Q: The target is a bacterial cytochrome c5 family protein, with this sequence: MPKSGTELFDQACSACHGQGIGGAPRAGDKAAWRARIAQGKAMLYEHALKGFQGSAGLMPPKGGRTDAPDDLVKQAVDHMVQMAQ

The starting minibinder is: SPADNLNPADKRLIVRMLRRMIRDYIRLMRRGRVSVAEVRMVLRVVRHILREVASVLSRRNVRELRRLIREMKREFRKLKKRRGVPDDDDDDN

In silico complex, binder last:
């Protein structure tokens, strides 16, 4: 089990968010993240935990790490938000 | 396409993520620990991702992932039957 949101990002989330696979906003792409951040962090957490299907892309629950605790997933979201600011 | 920018480490990570995710959901379905709605979403995700990256993955990896997706679809049909949910042919595409 990853010990931090950064480790979870590196081990799992970067599969899609590294290069924008599946319509995922690329980590560090401030323009792609601006609209998503504007929706509020609670919405970002919900989408990461429960999954998201939209016209821009698809995200599975917890980025596909079904065993990850909710707080670790939220930390990975925080890591990506921080990279986009 | 974004798939064209994947280096070998990126490709290995995507294959591992897809393999793990598909196998986990097969297990969850067999144990009855997941909803039909969640499986339907995850199937759409894995098929979409594989469609996007298949051309840059090895033929061996694509064959393995396609076999796993077929197994996942079979288990999903069993889950829908156990829960009384109509079988939707779009779930198989």
């Amino acid at each position: 089990m990853p010990k931090s949101g950064t480790e979870l990002f590196d081990q799992a989330c970067s599969a899609c968010h590294g290069q924008g696979i599946g319509g995922a906003p690329r980590a560090g792409d401030k323009a792609a993240w601006r609209a998503r951040i504007a929706q509020g962090k609670a919405m970002l957490y919900e989408h990461a935990l429960k999954g998201f299907q939209g016209s821009a892309g698809l995200m599975p629950p917890k980025g596909g790490r079904t065993d990850a605790p909710d707080d670790l997933v939220k930390q990975a979201v925080d890591h990506m938000v921080q990279m986009a600011q | 396409s974004p798939a064209d920018n994947l280096n070998p480490a990126d490709k290995r990570l995507i294959v591992r993520m897809l393999r793990r995710m598909i196998r986990d959901y097969i297990r969850l379905m067999r144990r009855g620990r997941v909803s039909v709605a969640e499986v339907r979403m995850v199937l759409r995700v894995v098929r979409h991702i594989l469609r996007e990256v298949a051309s840059v993955l090895s033929r061996r990896n694509v064959r393995e992932l396609r076999r796993l997706i077929r197994e996942m679809k079979r288990e999903f049909r069993k889950l829908k039957k156990r829960r009384g949910v109509p079988d939707d042919d779009d779930d198989d595409n």

A: All the structures and binding effects discussed here are predicted by computation; none is a laboratory measurement.

Q: What does E38M/V45A do to the binder?

A: Predicted affinity falls. In the binder's second helix, Met38 still meets target Pro61 and Ala45 target Pro60, but binder Met41 loses target Gln53 and binder His48 loses target Leu58. The smaller alanine may underfill this largely nonpolar patch, though either change could be responsible.

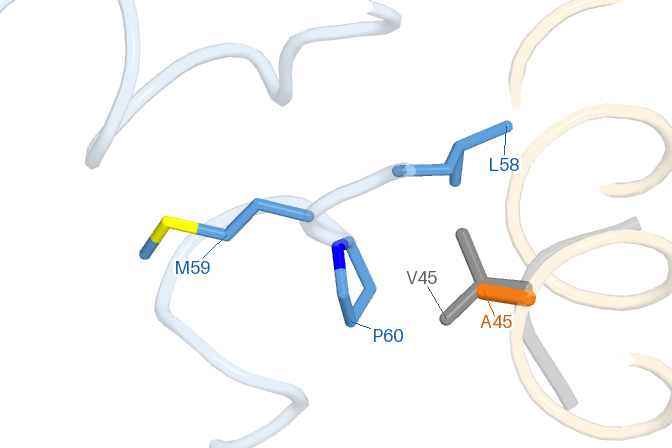
V45A beside target Leu58, Met59 and Pro60, with the old side chain gray, the new one orange and the target's residues blue. Here and below, any dashes link polar atoms that lie close in one sampled model; the description keeps to bonds found in a majority of the models.

Q: What about N5T/E52M?

A: This mutant is a far poorer predicted binder. Thr5, in the binder's opening loop, gains a hydrogen bond to target Gln19. In the second helix, however, Glu52 lies against target Ile21 and hydrogen-bonds to the backbone of target Gly22, and methionine keeps neither contact. Losing that polar anchor is the likelier cost.

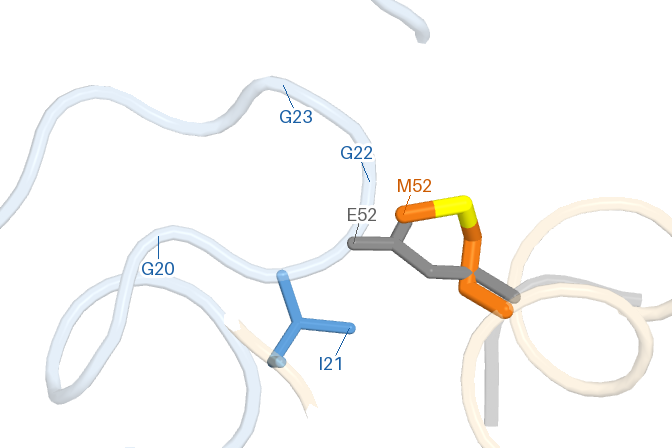
E52M near target Gly20, Ile21, Gly22 and Gly23.

Q: How does R20L/M41L fare?

A: Predicted affinity holds steady, so the parent sequence stays. The binder's first helix gives up Arg20's salt bridge to target Asp67, but also its uncomfortable closeness to positively charged target Arg65, and these may cancel. Leu41 keeps target Gly51 while losing Gln53 and Pro61, perhaps offset by new contacts from binder Arg16 and Met17.

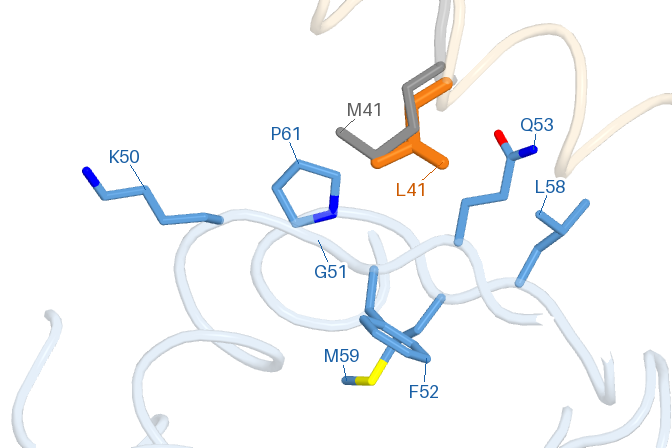
M41L among target residues including Gly51, Gln53 and Pro61.

Q: And R20N/H48R?

A: There is no clear shift in predicted affinity. Binder Asn20 makes no lasting contact, again suggesting that the salt bridge is dispensable. Binder Arg48 keeps histidine's contact with target Leu58, reaches Gly22 and hydrogen-bonds to the Ala56 backbone, without a net benefit for the pair.

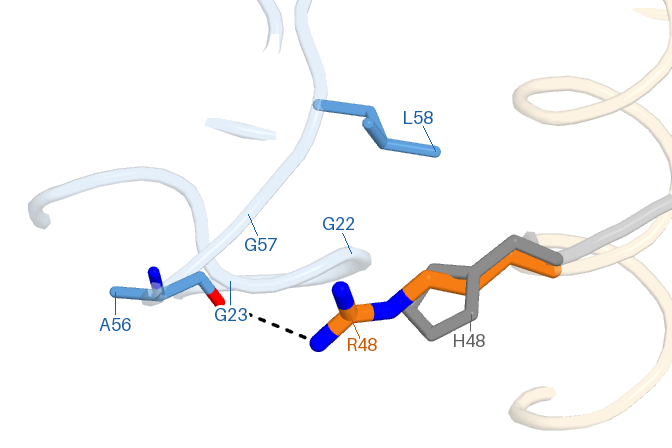
H48R near target Gly22, Ala56 and Leu58.

Q: What happens with L6Y/V42A?

A: Predicted affinity falls sharply, and the mutant cannot be placed on the target with confidence. In the parent sequence, Leu6 rests on target Gln19 and Ile21, while Val42 only grazes target Pro61. A bulky tyrosine may not fit the leucine's space, but without a reliable structure that is conjecture.

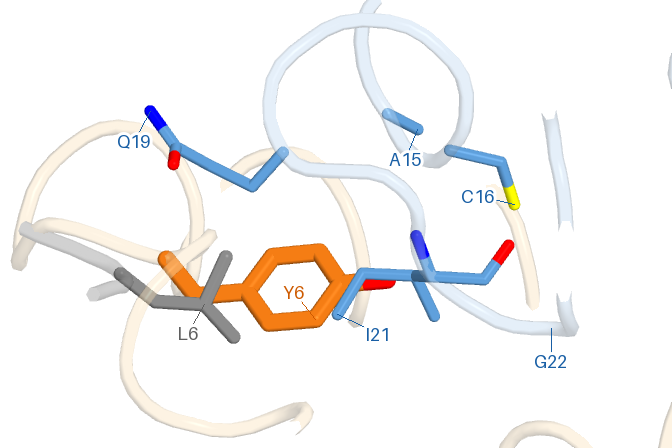
L6Y laid onto the parent sequence's pose, near target Gln19 and Ile21.

Q: What comes of D10E/I14L, in the first helix?

A: It is a better predicted binder and becomes the parent sequence. Binder Asp10 hardly reaches target Gln19, whereas glutamate, one carbon longer, lies against it and forms a hydrogen bond. Binder Leu14 touches target Ala15 as isoleucine does, and binder Met17 picks up target Ala12 and Arg65. Both the added reach and leucine's greater ease in a helix could contribute.

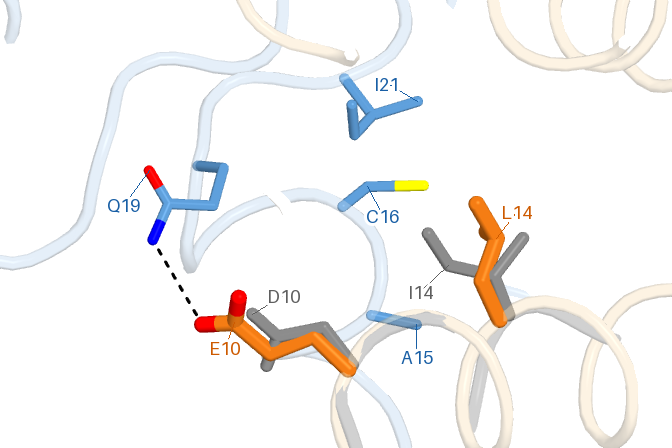
I14L and D10E near target Ala15, Cys16, Gln19 and Ile21.

Q: What is the effect of L6I/L28E?

A: Predicted affinity drops. Binder Ile6 retains target Gln19 and Ile21, although binder Glu10 no longer nestles against that glutamine. In the first helix, Leu28 covers target Thr66 and glutamate does not, plausibly because a charged group prefers water to threonine's methyl group.

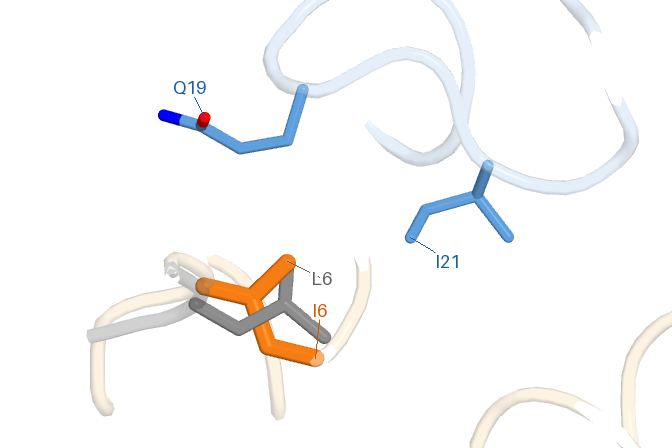
L6I beside target Gln19 and Ile21.

Q: How about M21I/R83Q?

A: This is an equally good predicted binder, and the parent sequence stands. Binder Met21, in the first helix, spans target Pro60 and Gly64; the shorter isoleucine keeps only Gly64. Binder Asp24 also loses its hydrogen bond to target Thr66, while binder Val45 gains target Leu58. Position 83, in the third helix, has no stable target contact either way.

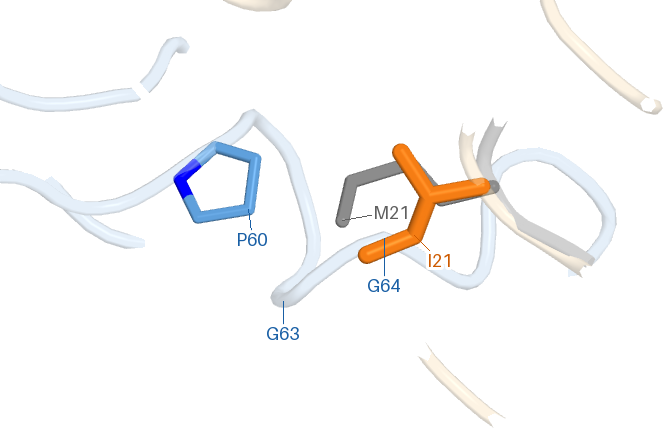
M21I near target Pro60, Gly63 and Gly64.

Q: What does V45I/V46A do?

A: Predicted affinity rises, and both changes are carried forward. Where binder Val45 meets only target Pro60, isoleucine also reaches Gln53, Leu58 and Met59. Its extra carbon seems to fill this greasy patch, consistent with the decline in the Ala45 mutant. Binder position 46 stays off the target, though an indirect effect is possible.

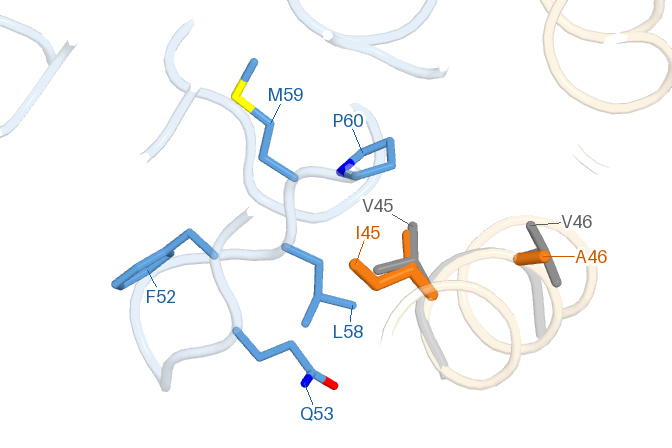
V45I and V46A near target Gln53, Leu58, Met59 and Pro60.

Q: And M41K/E52S?

A: The result is a poorer predicted binder. Binder Lys41 keeps target Gly51 and Gln53 and hydrogen-bonds to the Lys50 backbone, but lets go of Pro61. Binder Ser52 appears too short to replace glutamate's hold on target Ile21 and Gly22. Either loss could matter.

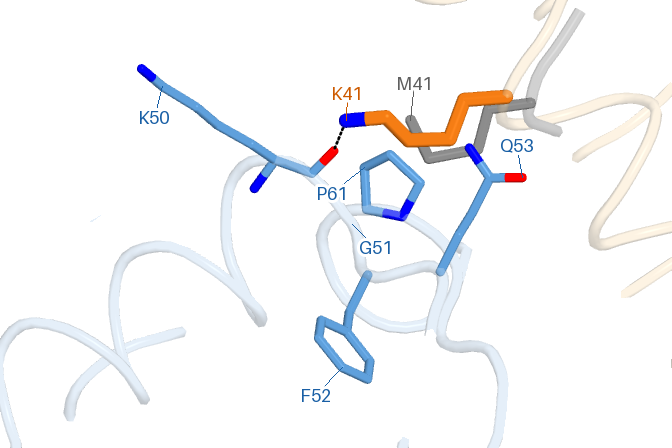
M41K near target Lys50, Gly51, Gln53 and Pro61.

Q: What about N5H/R27I?

A: Predicted affinity is essentially unchanged, and neither change is kept. Binder His5 only brushes target Gln19, like the asparagine, and binder Ile27 drops arginine's faint contact with target Thr66. Both positions lie at the rim, where little seems to be at stake.

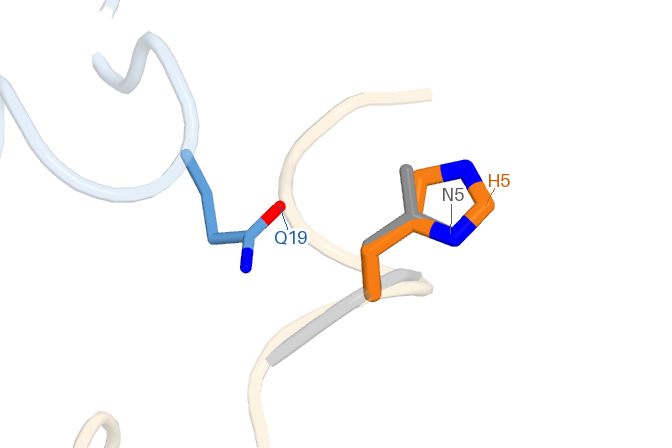
N5H beside target Gln19.

Q: How does L14I/M21I turn out?

A: Predicted affinity falls a long way. The new binder isoleucines keep the same partners, target Ala15 for position 14 and Pro60 and Gly64 for position 21, so those contacts do not explain it. Elsewhere, binder Asp24 and Leu28 stop pressing on target Thr66, and binder Glu38 leaves target Pro61. Since an earlier mutant tolerates M21I, suspicion falls on position 14, or on having two beta-branched residues added to one helix.

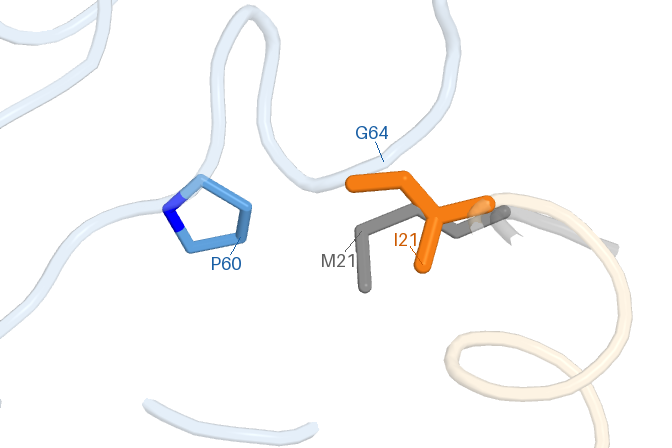
M21I beside target Pro60 and Gly64.

Q: What happens with L28Q/E52R?

A: This one is a poorer predicted binder. Binder Gln28 scarcely touches target Thr66, which leucine covers. Binder Arg52 reverses the charge and merely skims target Gly22 and Gly23. Arginine cannot accept a backbone hydrogen bond as glutamate can, a likely part of the cost.

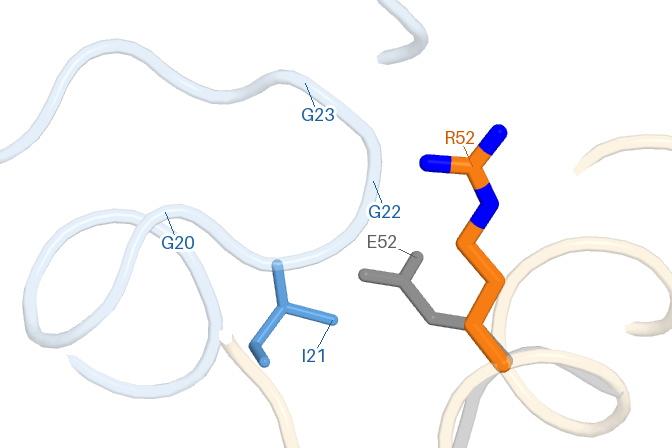
E52R near target Gly20, Ile21, Gly22 and Gly23.

Q: And E10K/R20K?

A: Predicted affinity drops steeply. Binder Lys10 abandons target Gln19 for a hydrogen bond to Ser14. Binder Lys20 stays against target Arg65 but lacks the salt bridge to Asp67. Earlier mutants lose that bridge without apparent harm, so the change at position 10 is the stronger suspect.

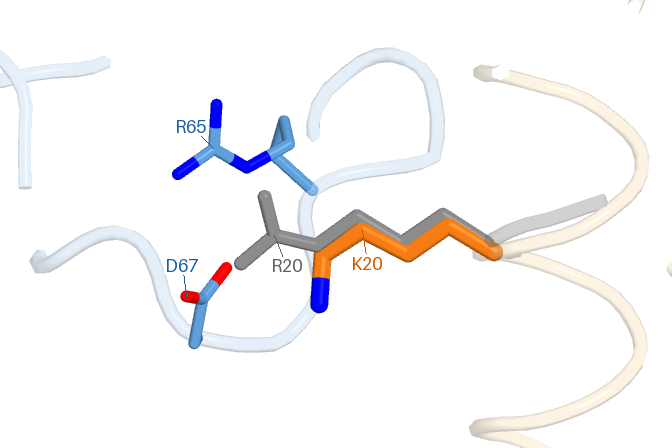
R20K near target Arg65 and Asp67.

Q: What does M17W/N61D do?

A: It gives a better predicted binder, which becomes the parent sequence. In the first helix, Met17 rests only on target Ala15. Tryptophan spreads across Ala12, Ala15, Cys16, Pro60 and Gly63 and hydrogen-bonds to the Gly63 backbone. Those small residues seem to leave room for a broad ring, outweighing binder Asp24's lost hold on target Thr66. Binder position 61, in the third helix, stays clear of the target, so tryptophan probably drives the gain.

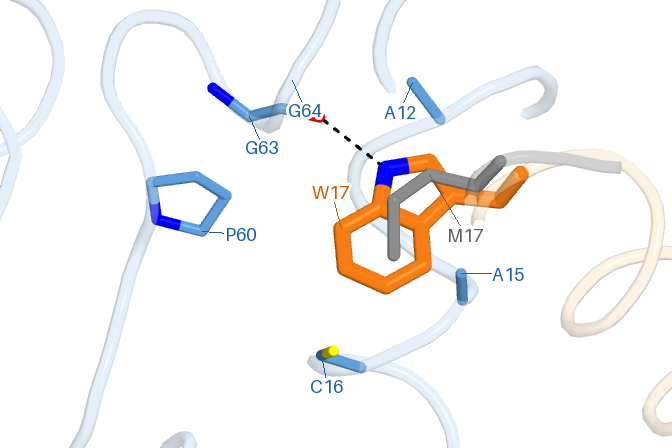
M17W among target Ala12, Ala15, Cys16, Pro60, Gly63 and Gly64.

Q: What is the outcome of E10T/W17I?

A: The mutant is a much poorer predicted binder. Binder Thr10 still hydrogen-bonds to target Gln19 but no longer lies along it. Binder Ile17 touches just target Ala12 and Arg65, giving up most of the ring's coverage and its bond to Gly63. Both replacements are smaller, and new hydrogen bonds elsewhere apparently cannot make up for the lost packing.

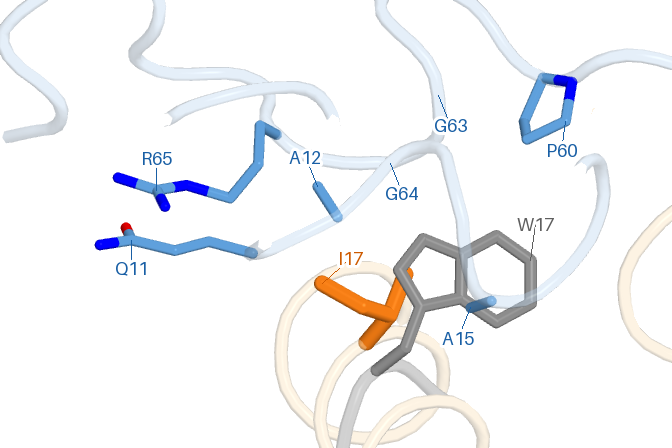
W17I near target Ala12, Ala15, Pro60, Gly63 and Arg65.

Q: How about D24G/R44K?

A: Predicted affinity declines, for no reason the contacts reveal. Binder position 24 is only in glancing contact with target Thr66 before and after, as is position 44 with target Gln53. Glycine's flexibility may weaken the first helix.

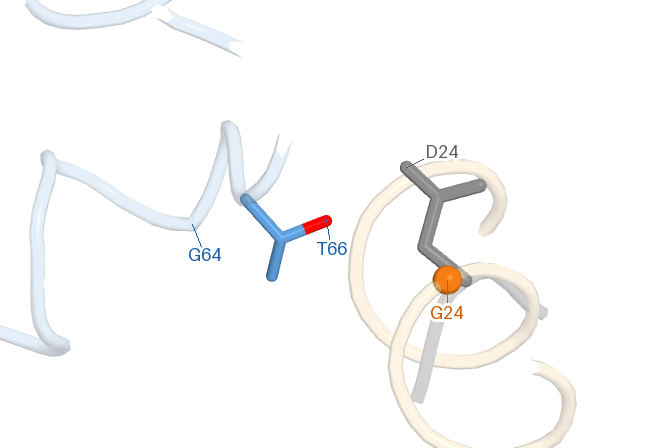
D24G near target Gly64 and Thr66.

Q: What comes of W17M/H48R?

A: Predicted affinity falls. Binder Met17 retreats to target Ala15 alone and loses the hydrogen bond to Gly63, while binder Arg48 keeps target Leu58. H48R appears earlier in a neutral mutant, so removing the tryptophan is the more probable cause.

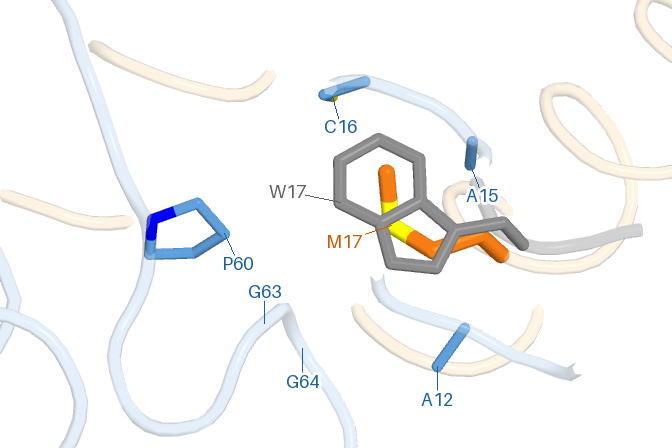
W17M near target Ala12, Ala15, Cys16, Pro60 and Gly63.

Q: Which design is best overall?

A: The parent sequence carrying D10E/I14L/M17W/V45I/V46A/N61D is a far better predicted binder than the start, with a confidently modelled interface. Its sequence is: SPADNLNPAEKRLLVRWLRRMIRDYIRLMRRGRVSVAEVRMVLRIARHILREVASVLSRRDVRELRRLIREMKREFRKLKKRRGVPDDDDDDN

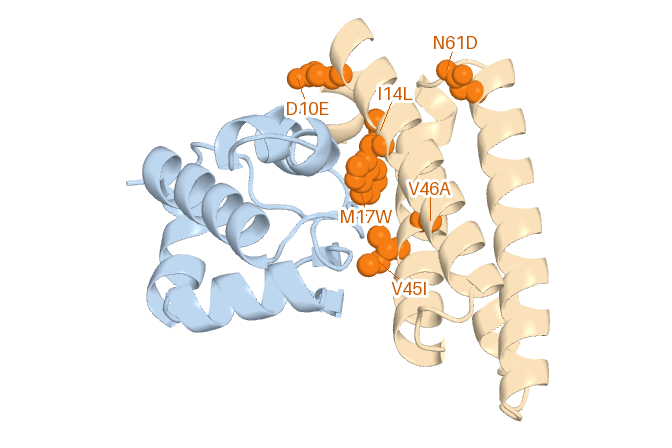
The whole final complex, with the target pale blue, the binder pale orange and the side chains that differ from the start as orange spheres.

Q: What does this target want from a binder?

A: The predictions favor close packing over its small and nonpolar residues, secured by well-placed hydrogen bonds. On the binder's first helix, that means a large aromatic hydrogen-bond donor, Trp17, between target Ala15 and Gly63, with Glu10 reaching target Gln19, Leu14 on target Ala15 and Leu28 on target Thr66. On the second helix, they favor Ile45 filling the patch from target Leu58 to Pro60, and Glu52 as an acceptor for the target's Gly22 backbone. In the opening loop, Leu6 suits target Gln19 and Ile21.

They disfavor smaller side chains at binder positions 17 and 45, positive charge at 10, polar residues at 28 and any tested replacement of Glu52, and they warn against tyrosine at 6 and glycine at 24. The salt bridge from binder Arg20 looks optional. Because every mutant pairs two changes, each single-position preference remains an inference.